# Designing a minibinder for UPF0122 protein DHS57_07065

The target is UPF0122 protein DHS57_07065, from Erysipelotrichaceae.

Target sequence: MQNKTIYINALLDRYGTLLTKKQLHVCNLYYVEDLSLAEIAELESVSRTAIHDIIKRSEQLLLKYENKLKIYESFLKRMKLYKEIKSIGDKEIINLIDKCIDTEI

Starting binder sequence: DMEELLYAKKRAVRRQIRKLKQEMKKQAKKGGKGKNSKGYKKNAKAVAELEKIFSKLKIMLEAYRRWAAKQ

Computed backbone of the complex, before any changes:
């Protein structure tokens, strides 16, 4: 089972550009830099409640995009298939699959 | 799971940085030598070293995620 931090970071990787610049900036401080709500509020010169609301709205948008588009779920399915192919393929096939993986990450 | 461990280590380092910064705020509020005290300067140096460790953990996490994707 994947924890929330891993899951939200995976969604940020896929959908972050669909957030506003402010939403993405605040989410990066929270999820990537591991800053507290209080620390972010101080940096951005706004209330902790404002930061909390930005993060919650951003999370809701990320979940909505994934529910509709399934980009992360589909990625996980493809990665499983790539691994299976590599386990039976020769060197040339493995090299091609690694190129496919490079386009995904 | 290594990915979970790396995220946990990042959070632990950030928590230690936060604790030291809170201590530095208390030290800075003292009159007189406040920010010039040896205790404040020692904590500031420790924060700088922990920030370097945090940055390395971010790099390690990204490298692990790319490596894991190709296994």
């Amino acid at each position: 089972m994947q924890n929330k931090t891993i899951y939200i970071n995976a969604l940020l990787d896929r959908y972050g550009t669909l957030l506003t610049k402010k939403q993405l900036h605040v989410c990066n401080l929270y999820y990537v830099e591991d800053l507290s709500l209080a620390e972010i509020a101080e940096l951005e010169s706004v209330s902790r409640t404002a930061i909390h609301d930005i993060i919650k709205r951003s999370e809701q948008l990320l979940l909505k995009y994934e529910n509709k588009l399934k980009i992360y779920e589909s990625f996980l399915k493809r990665m499983k298939l790539y691994k299976e192919i590599k386990s039976i393929g020769d060197k040339e096939i493995i090299n091609l699959i690694d190129k496919c993986i490079d386009t995904e990450i | 799971d290594m990915e979970e461990l790396l995220y946990a280590k990042k959070r632990a380092v950030r928590r230690q940085i936060r604790k030291l910064k809170q201590e530095m705020k208390k030290q800075a509020k003292k009159g007189g030598k406040g920010k010039n005290s040896k205790g404040y300067k020692k904590n500031a140096k420790a924060v700088a070293e922990l920030e370097k460790i945090f940055s390395k953990l971010k790099i390690m996490l990204e490298a692990y995620r790319r490596w894991a994707a190709k296994q």

All structures and binding effects described here are predicted by computation, not measured in a laboratory.

## The target's acidic loop and C-terminal region

Q: Step 1 is K10→Y/F54→L. Binder K10, on helix 1, hydrogen-bonds to the target's V32 backbone and forms a salt bridge with D34. F54, on helix 2, lies against target E33 and D34. What happens?

A: The predicted effect is strongly negative, and the binder cannot be placed reliably. Losing a positive charge beside acidic residues may matter, but the substitutions cannot be judged separately. The starting design remains the reference, the best design so far.

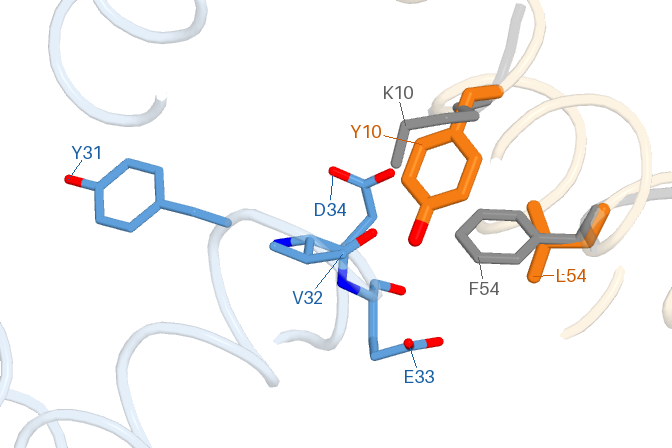
K10→Y/F54→L overlaid on the earlier pose near target V32, E33 and D34, with old side chains gray, new ones orange and target residues blue. In every panel, a dashed line is a polar contact in that particular model; the text follows the consensus of the predictions, so the two can differ.

Q: Binder A69, near the end of helix 2, touches the target's last residue, I105. What does A69→L do in step 2?

A: The predicted effect is positive. Leucine reaches target F75, M79 and I101 as well as I105, and binder K70 now rests against target D98. The larger side chain probably covers a hydrophobic patch that alanine leaves exposed. This design becomes the reference.

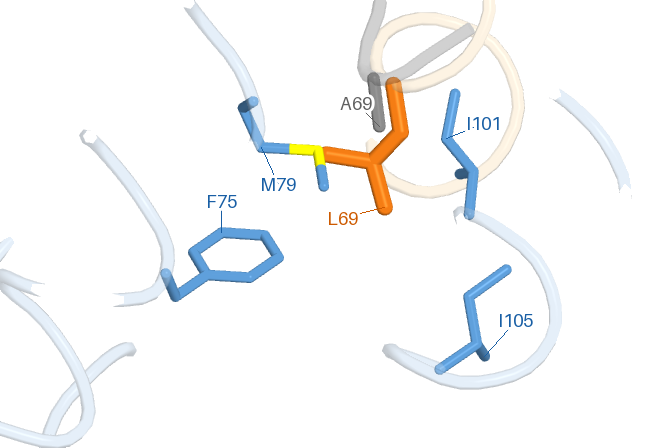
A69→L with target F75, M79, I101 and I105.

Q: Step 3 makes R11→A on helix 1, where the arginine only grazes target T5 and D34. How does it fare?

A: The predicted effect is neutral, so the reference stands. Alanine still brushes D34, and binder E4 picks up target N3. This arginine appears to contribute little.

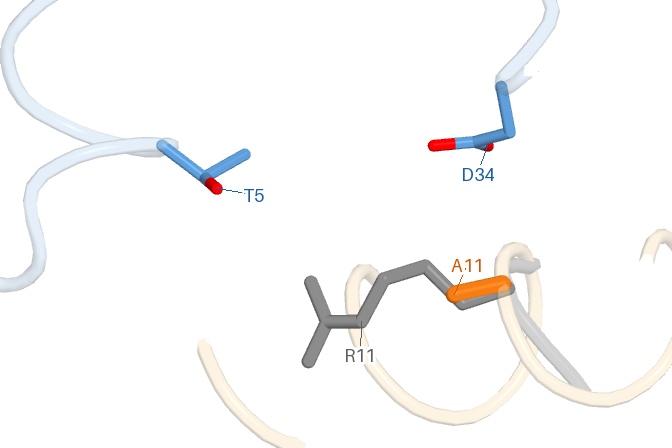
R11→A with target T5 and D34.

Q: Binder R14, a turn further along, forms a salt bridge with target E33, hydrogen-bonds to its backbone and lies against D34 and L35. What follows from R14→Y in step 4?

A: This substitution has a strongly negative predicted effect and is dropped. No dependable binding pose emerges. Tyrosine lacks arginine's charge and flexibility, which suggests that pairing with this acidic stretch helps position the binder.

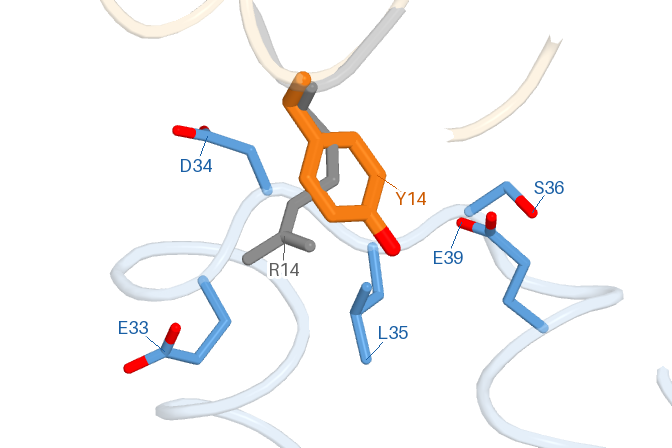
R14→Y overlaid on the earlier pose, with target E33, D34, L35, S36 and E39.

## Along the binder's two helices

Q: Step 5 places K19→P in helix 1, at a position with no lasting target contact. What is the result?

A: The predicted effect is negligible, and the reference is kept. Proline also stays clear of the target. Binder R11 settles against target D34, while binder K58 loses its packing against E33. Proline usually disrupts helices, so this result should not be read as evidence that folding is unharmed.

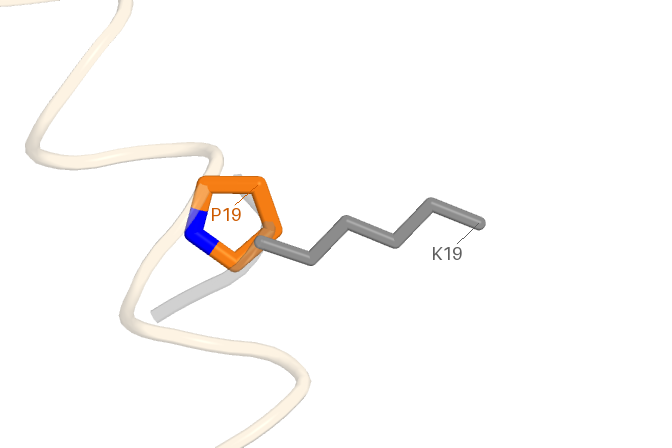
K19→P, with no target residue near enough to show.

Q: Binder K38, on helix 2, also has no regular partner on the target. What does K38→P do in step 6?

A: The predicted effect is neutral and the lysine stays. Proline makes no steady contact, probably because the position lies outside the interface. The shifts at binder R11 and K58 recur, and binder E4 meets target N3.

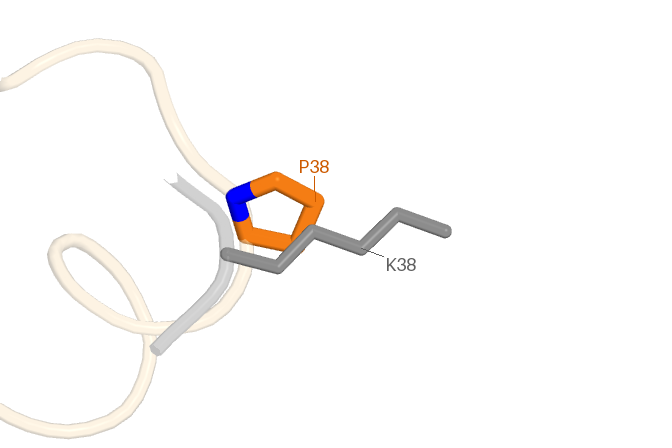
K38→P, with no target residue within drawing range.

Q: Step 7 combines R18→K/F54→W. Binder R18, on helix 1, hydrogen-bonds to the target's D34 backbone and packs against E39 in a salt bridge. F54 rests on target E33 and D34. How does the pair fare?

A: The pair is discarded, with a strongly negative predicted effect. K18 still touches E39 and hydrogen-bonds to target S36, but the salt bridge goes and the D34 backbone bond passes to binder R15. W54 lies against E33 and hydrogen-bonds to D34, while binder K58 loses its E33 packing. Either the shorter lysine or the bulkier tryptophan could be responsible.

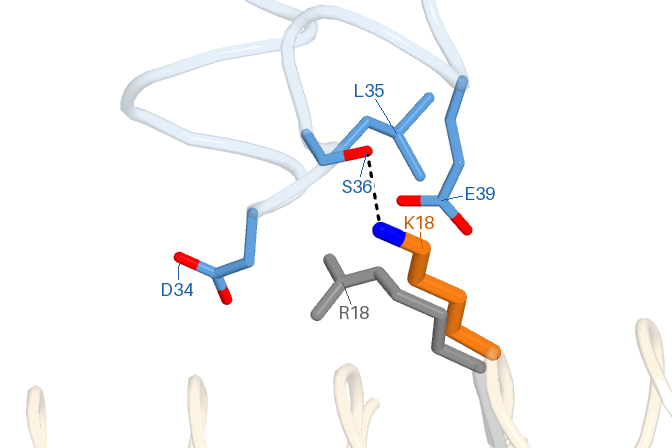
R18→K with target D34, L35, S36 and E39.

## Around target I6, D34 and I105

Q: Binder E3, at the start of helix 1, leans on target I6. What does step 8, E3→Y, bring?

A: A strongly negative predicted effect leaves the reference in place. Tyrosine still contacts I6, but binder Y7 loses target I6 and N9, and binder F54 loses target D34. The substitution seems to unsettle the way the binder sits.

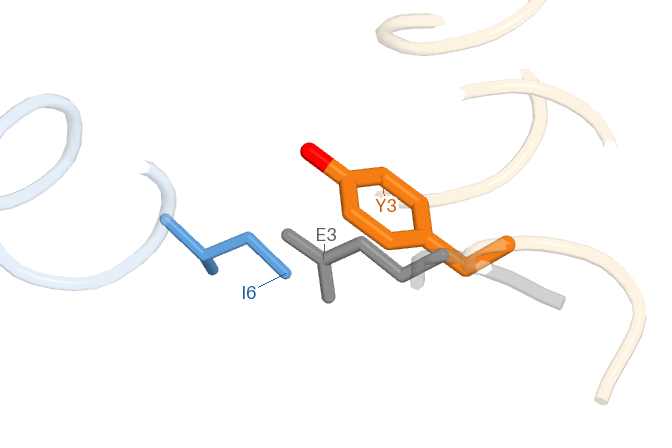
E3→Y with target I6.

Q: Step 9 tries F54→M alone, replacing the binder ring that lies against target E33 and D34. What happens?

A: The predicted effect is strongly negative, so phenylalanine stays. Methionine only skims both residues. A flexible chain probably fits this surface less well than a flat ring of suitable size.

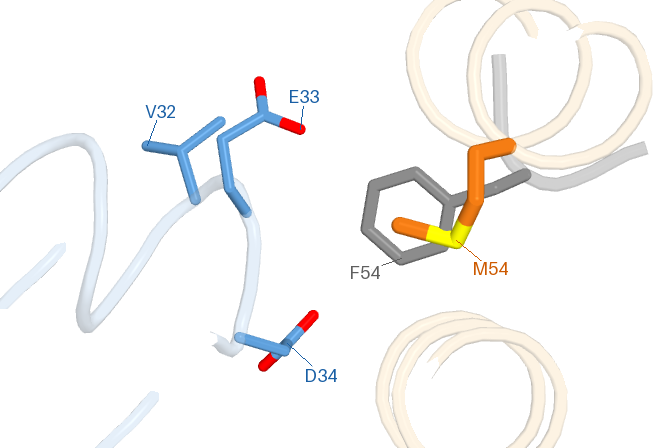
F54→M with target V32, E33 and D34.

Q: Binder R66, on helix 2, rests against target I105. How does R66→I fare in step 10?

A: It is rejected, as the predicted effect is strongly negative. Isoleucine keeps the I105 contact, though binder K70 loses target D98. These changes hardly explain so large a decline. Arginine's charge may suit the target's acidic C-terminal region.

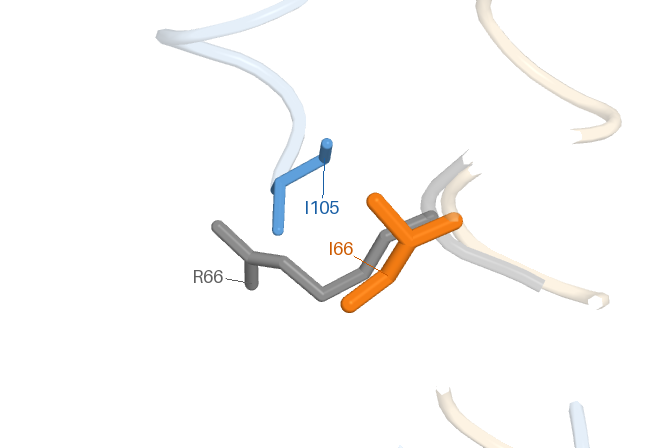
R66→I with target I105.

Q: Step 11 shortens the binder side chain that leans on target I6, with E3→S. What is the outcome?

A: Here the predicted effect is negative, and glutamate is retained. Serine scarcely reaches I6, and binder Y7 again loses target N9. Since a larger and a smaller residue both disturb Y7, bulk alone is unlikely to be the cause.

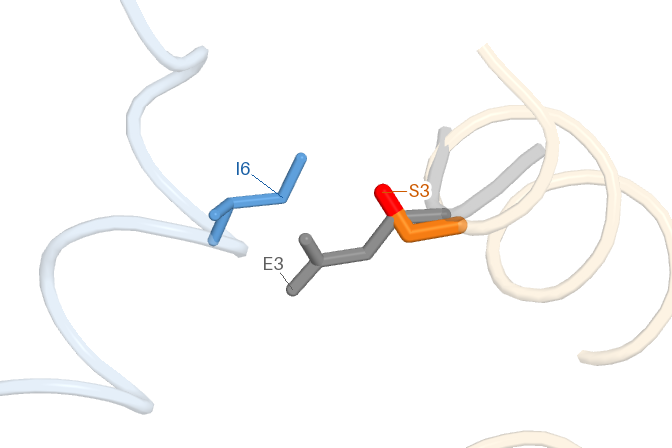
E3→S with target I6.

## Charged side chains and their neighbours

Q: Binder K25, on helix 1, forms a salt bridge with target E42. What does K25→L do in step 12?

A: The predicted effect is neutral, and the reference is unchanged. Leucine has no lasting contact with the target. The lost salt bridge probably adds little, as is common for charge pairs exposed to water.

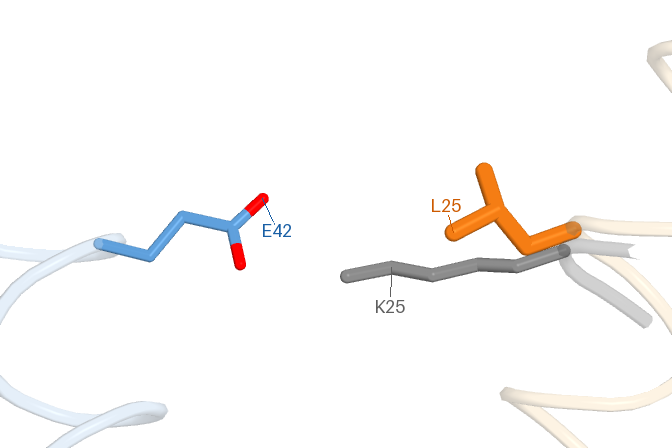
K25→L with target E42.

Q: Binder R65, on helix 2, forms a salt bridge with target D13 but also sits near the target's positively charged R14. What comes of R65→H in step 13?

A: The predicted effect is negative, so arginine stays. The shorter, mostly uncharged histidine holds no steady contact. Attraction to D13 apparently outweighs any repulsion from target R14.

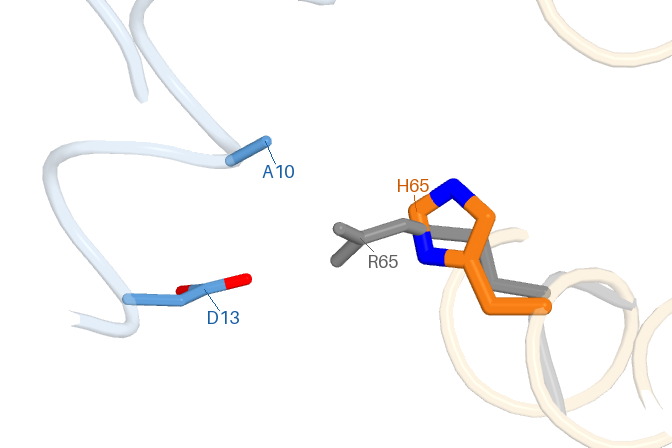
R65→H with target A10 and D13.

Q: Step 14 makes K25→R at the binder position paired with target E42. What is the result?

A: With a neutral predicted effect, it is not carried forward. Arginine preserves the salt bridge. Keeping and removing the charge give similar outcomes, so this position appears permissive.

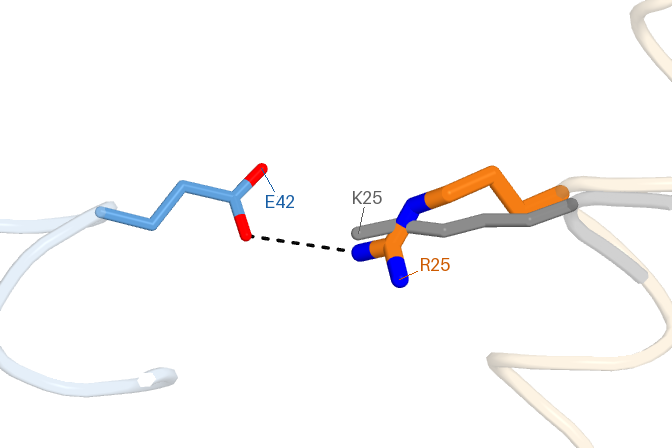
K25→R with target E42.

Q: Step 15 pairs R11→P/F54→H. Binder R11 lightly touches target T5 and D34, and F54 lies against E33 and D34. How does this design compare?

A: The predicted effect is negative, and neither substitution is adopted. P11 rests on D34, while H54 packs against E33 and hydrogen-bonds to D34. Binder K25 loses its bridge to target E42. Proline may strain helix 1 within the interface, but its share of the result is not isolated.

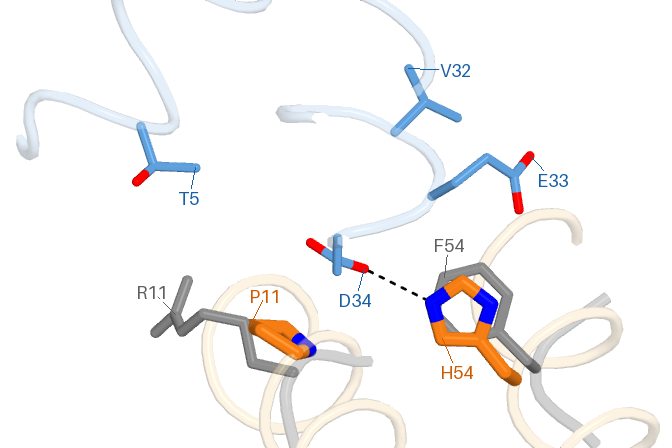
R11→P/F54→H with target T5, V32, E33 and D34.

Q: In step 16, E3→F replaces the binder glutamate resting on target I6. What follows?

A: The reference stands, because the predicted effect is negative. Phenylalanine makes only glancing contact with I6. Binder Y7 loses target N9, binder K70 loses target D98, and binder R65 moves away from target R14. Every replacement tried here removes both the negative charge and the Y7–N9 contact, so glutamate may help seat the start of helix 1.

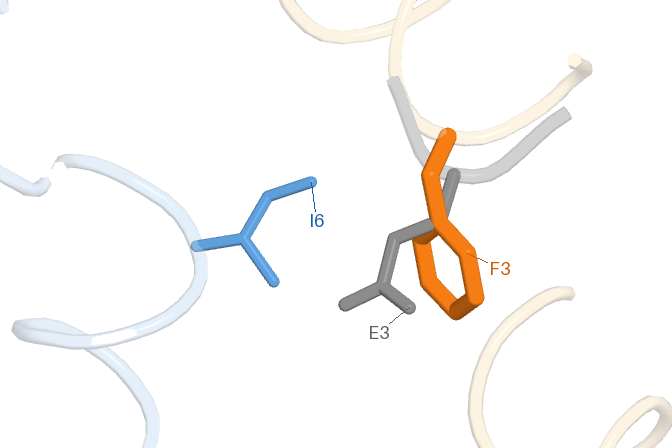
E3→F with target I6.

Q: Step 17 makes R65→S, replacing the binder arginine that pairs with target D13 near target R14. What happens?

A: This has a negative predicted effect and is set aside. Serine finds no stable partner, and binder K70 loses target D98. Together with the histidine result, this suggests that reaching D13 takes a long, positive side chain.

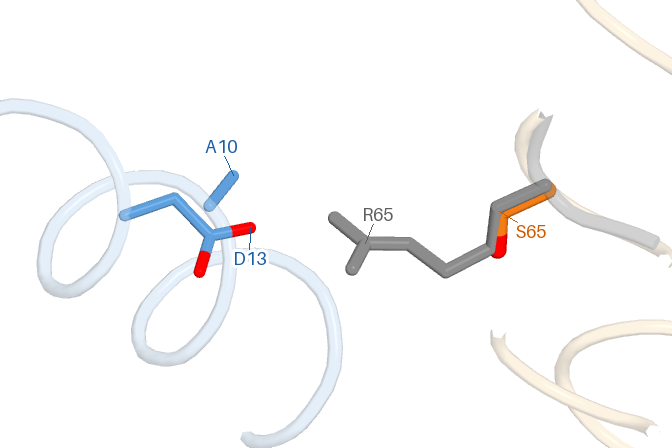
R65→S with target A10 and D13.

## The body and tip of helix 2

Q: Step 18 is F54→H/K70→Y. Binder F54 lies against target E33 and D34. Binder K70 touches target D98 and I101, forms a salt bridge with D102 and makes a backbone hydrogen bond with K86. What is the outcome?

A: The predicted effect is positive, and this design becomes the reference. H54 keeps the E33 packing and hydrogen-bonds to D34. Y70 retains the K86, D98 and I101 contacts, and trades the salt bridge for packing and a hydrogen bond with D102. Binder E4 and R11 also settle against target N3 and D34, respectively.

Both rings can pack while donating a hydrogen bond, which plausibly suits these acidic surfaces. Neither is tested alone, and H54 also appears in the unfavorable step 15, so the credit belongs to the pair.

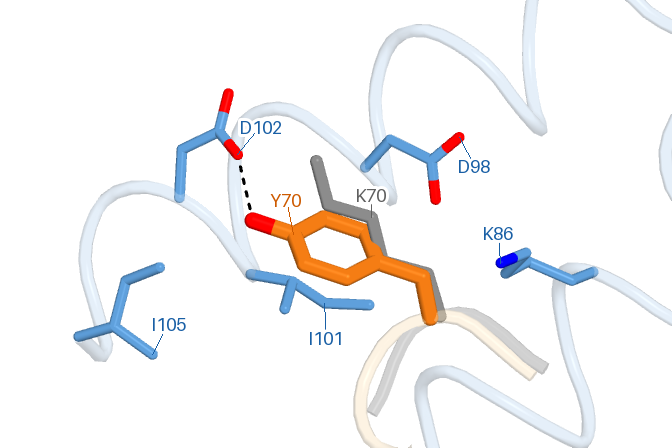
K70→Y with target K86, D98, I101, D102 and I105.

Q: Binder K41, on helix 2, has no consistent contact with the target. What does K41→Q do in step 19?

A: The predicted effect is negligible, so lysine is kept. Glutamine likewise makes no steady contact, which probably explains the indifference.

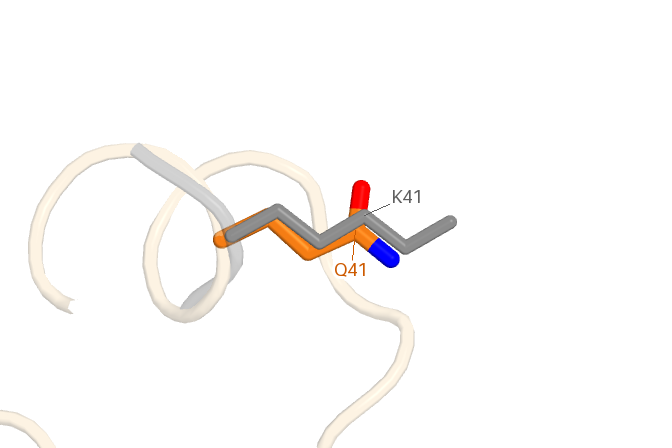
K41→Q, with no target residue close enough to show.

## What the target wants from a binder

The best design is the one from step 18, carrying F54→H/A69→L/K70→Y. It is predicted to be far better than the start, and its interface is modelled with confidence.

Final binder sequence: DMEELLYAKKRAVRRQIRKLKQEMKKQAKKGGKGKNSKGYKKNAKAVAELEKIHSKLKIMLEAYRRWALYQ

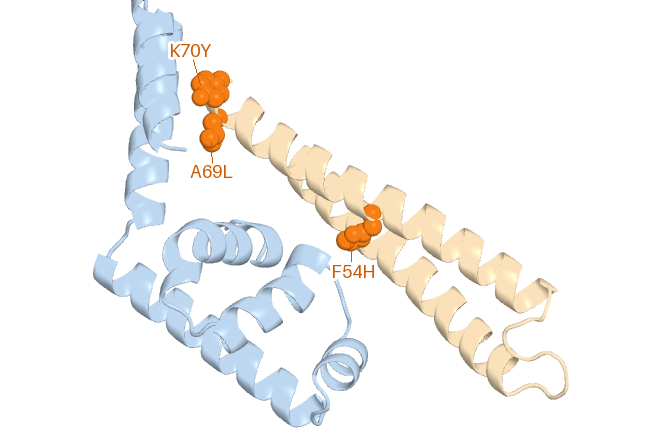
The final complex, with the target pale blue, the binder pale orange and side chains that differ from the start as orange spheres.

The predictions favor positive side chains facing the target's acidic E33, D34 and E39. Binder K10, R14 and R18 supply these, with K58 also pairing with E33, though only R14 is tested alone. Beside them, binder position 54 appears to suit a modest ring: phenylalanine, or histidine in the company of Y70.

At the end of helix 2, the predictions favor leucine at 69, which in the final model covers target F75 and M79. They also favor arginine at 65 for target D13 and at 66 beside I105. Tyrosine at 70, paired with H54, lies across target D98, I101 and D102. At the start of helix 1, glutamate is preferred at 3, where it joins binder E4 and Y7 around target I6.

Binder positions 19, 25, 38 and 41 tolerate the substitutions tried, as does 11 with alanine. The predictions argue against replacing E3, R14, R65 or R66 with the uncharged residues tested, and against methionine at 54. Added hydrophobic bulk is favored where it reaches a hydrophobic patch, as at 69, but a nearby target isoleucine is not reason enough to give up a charged side chain.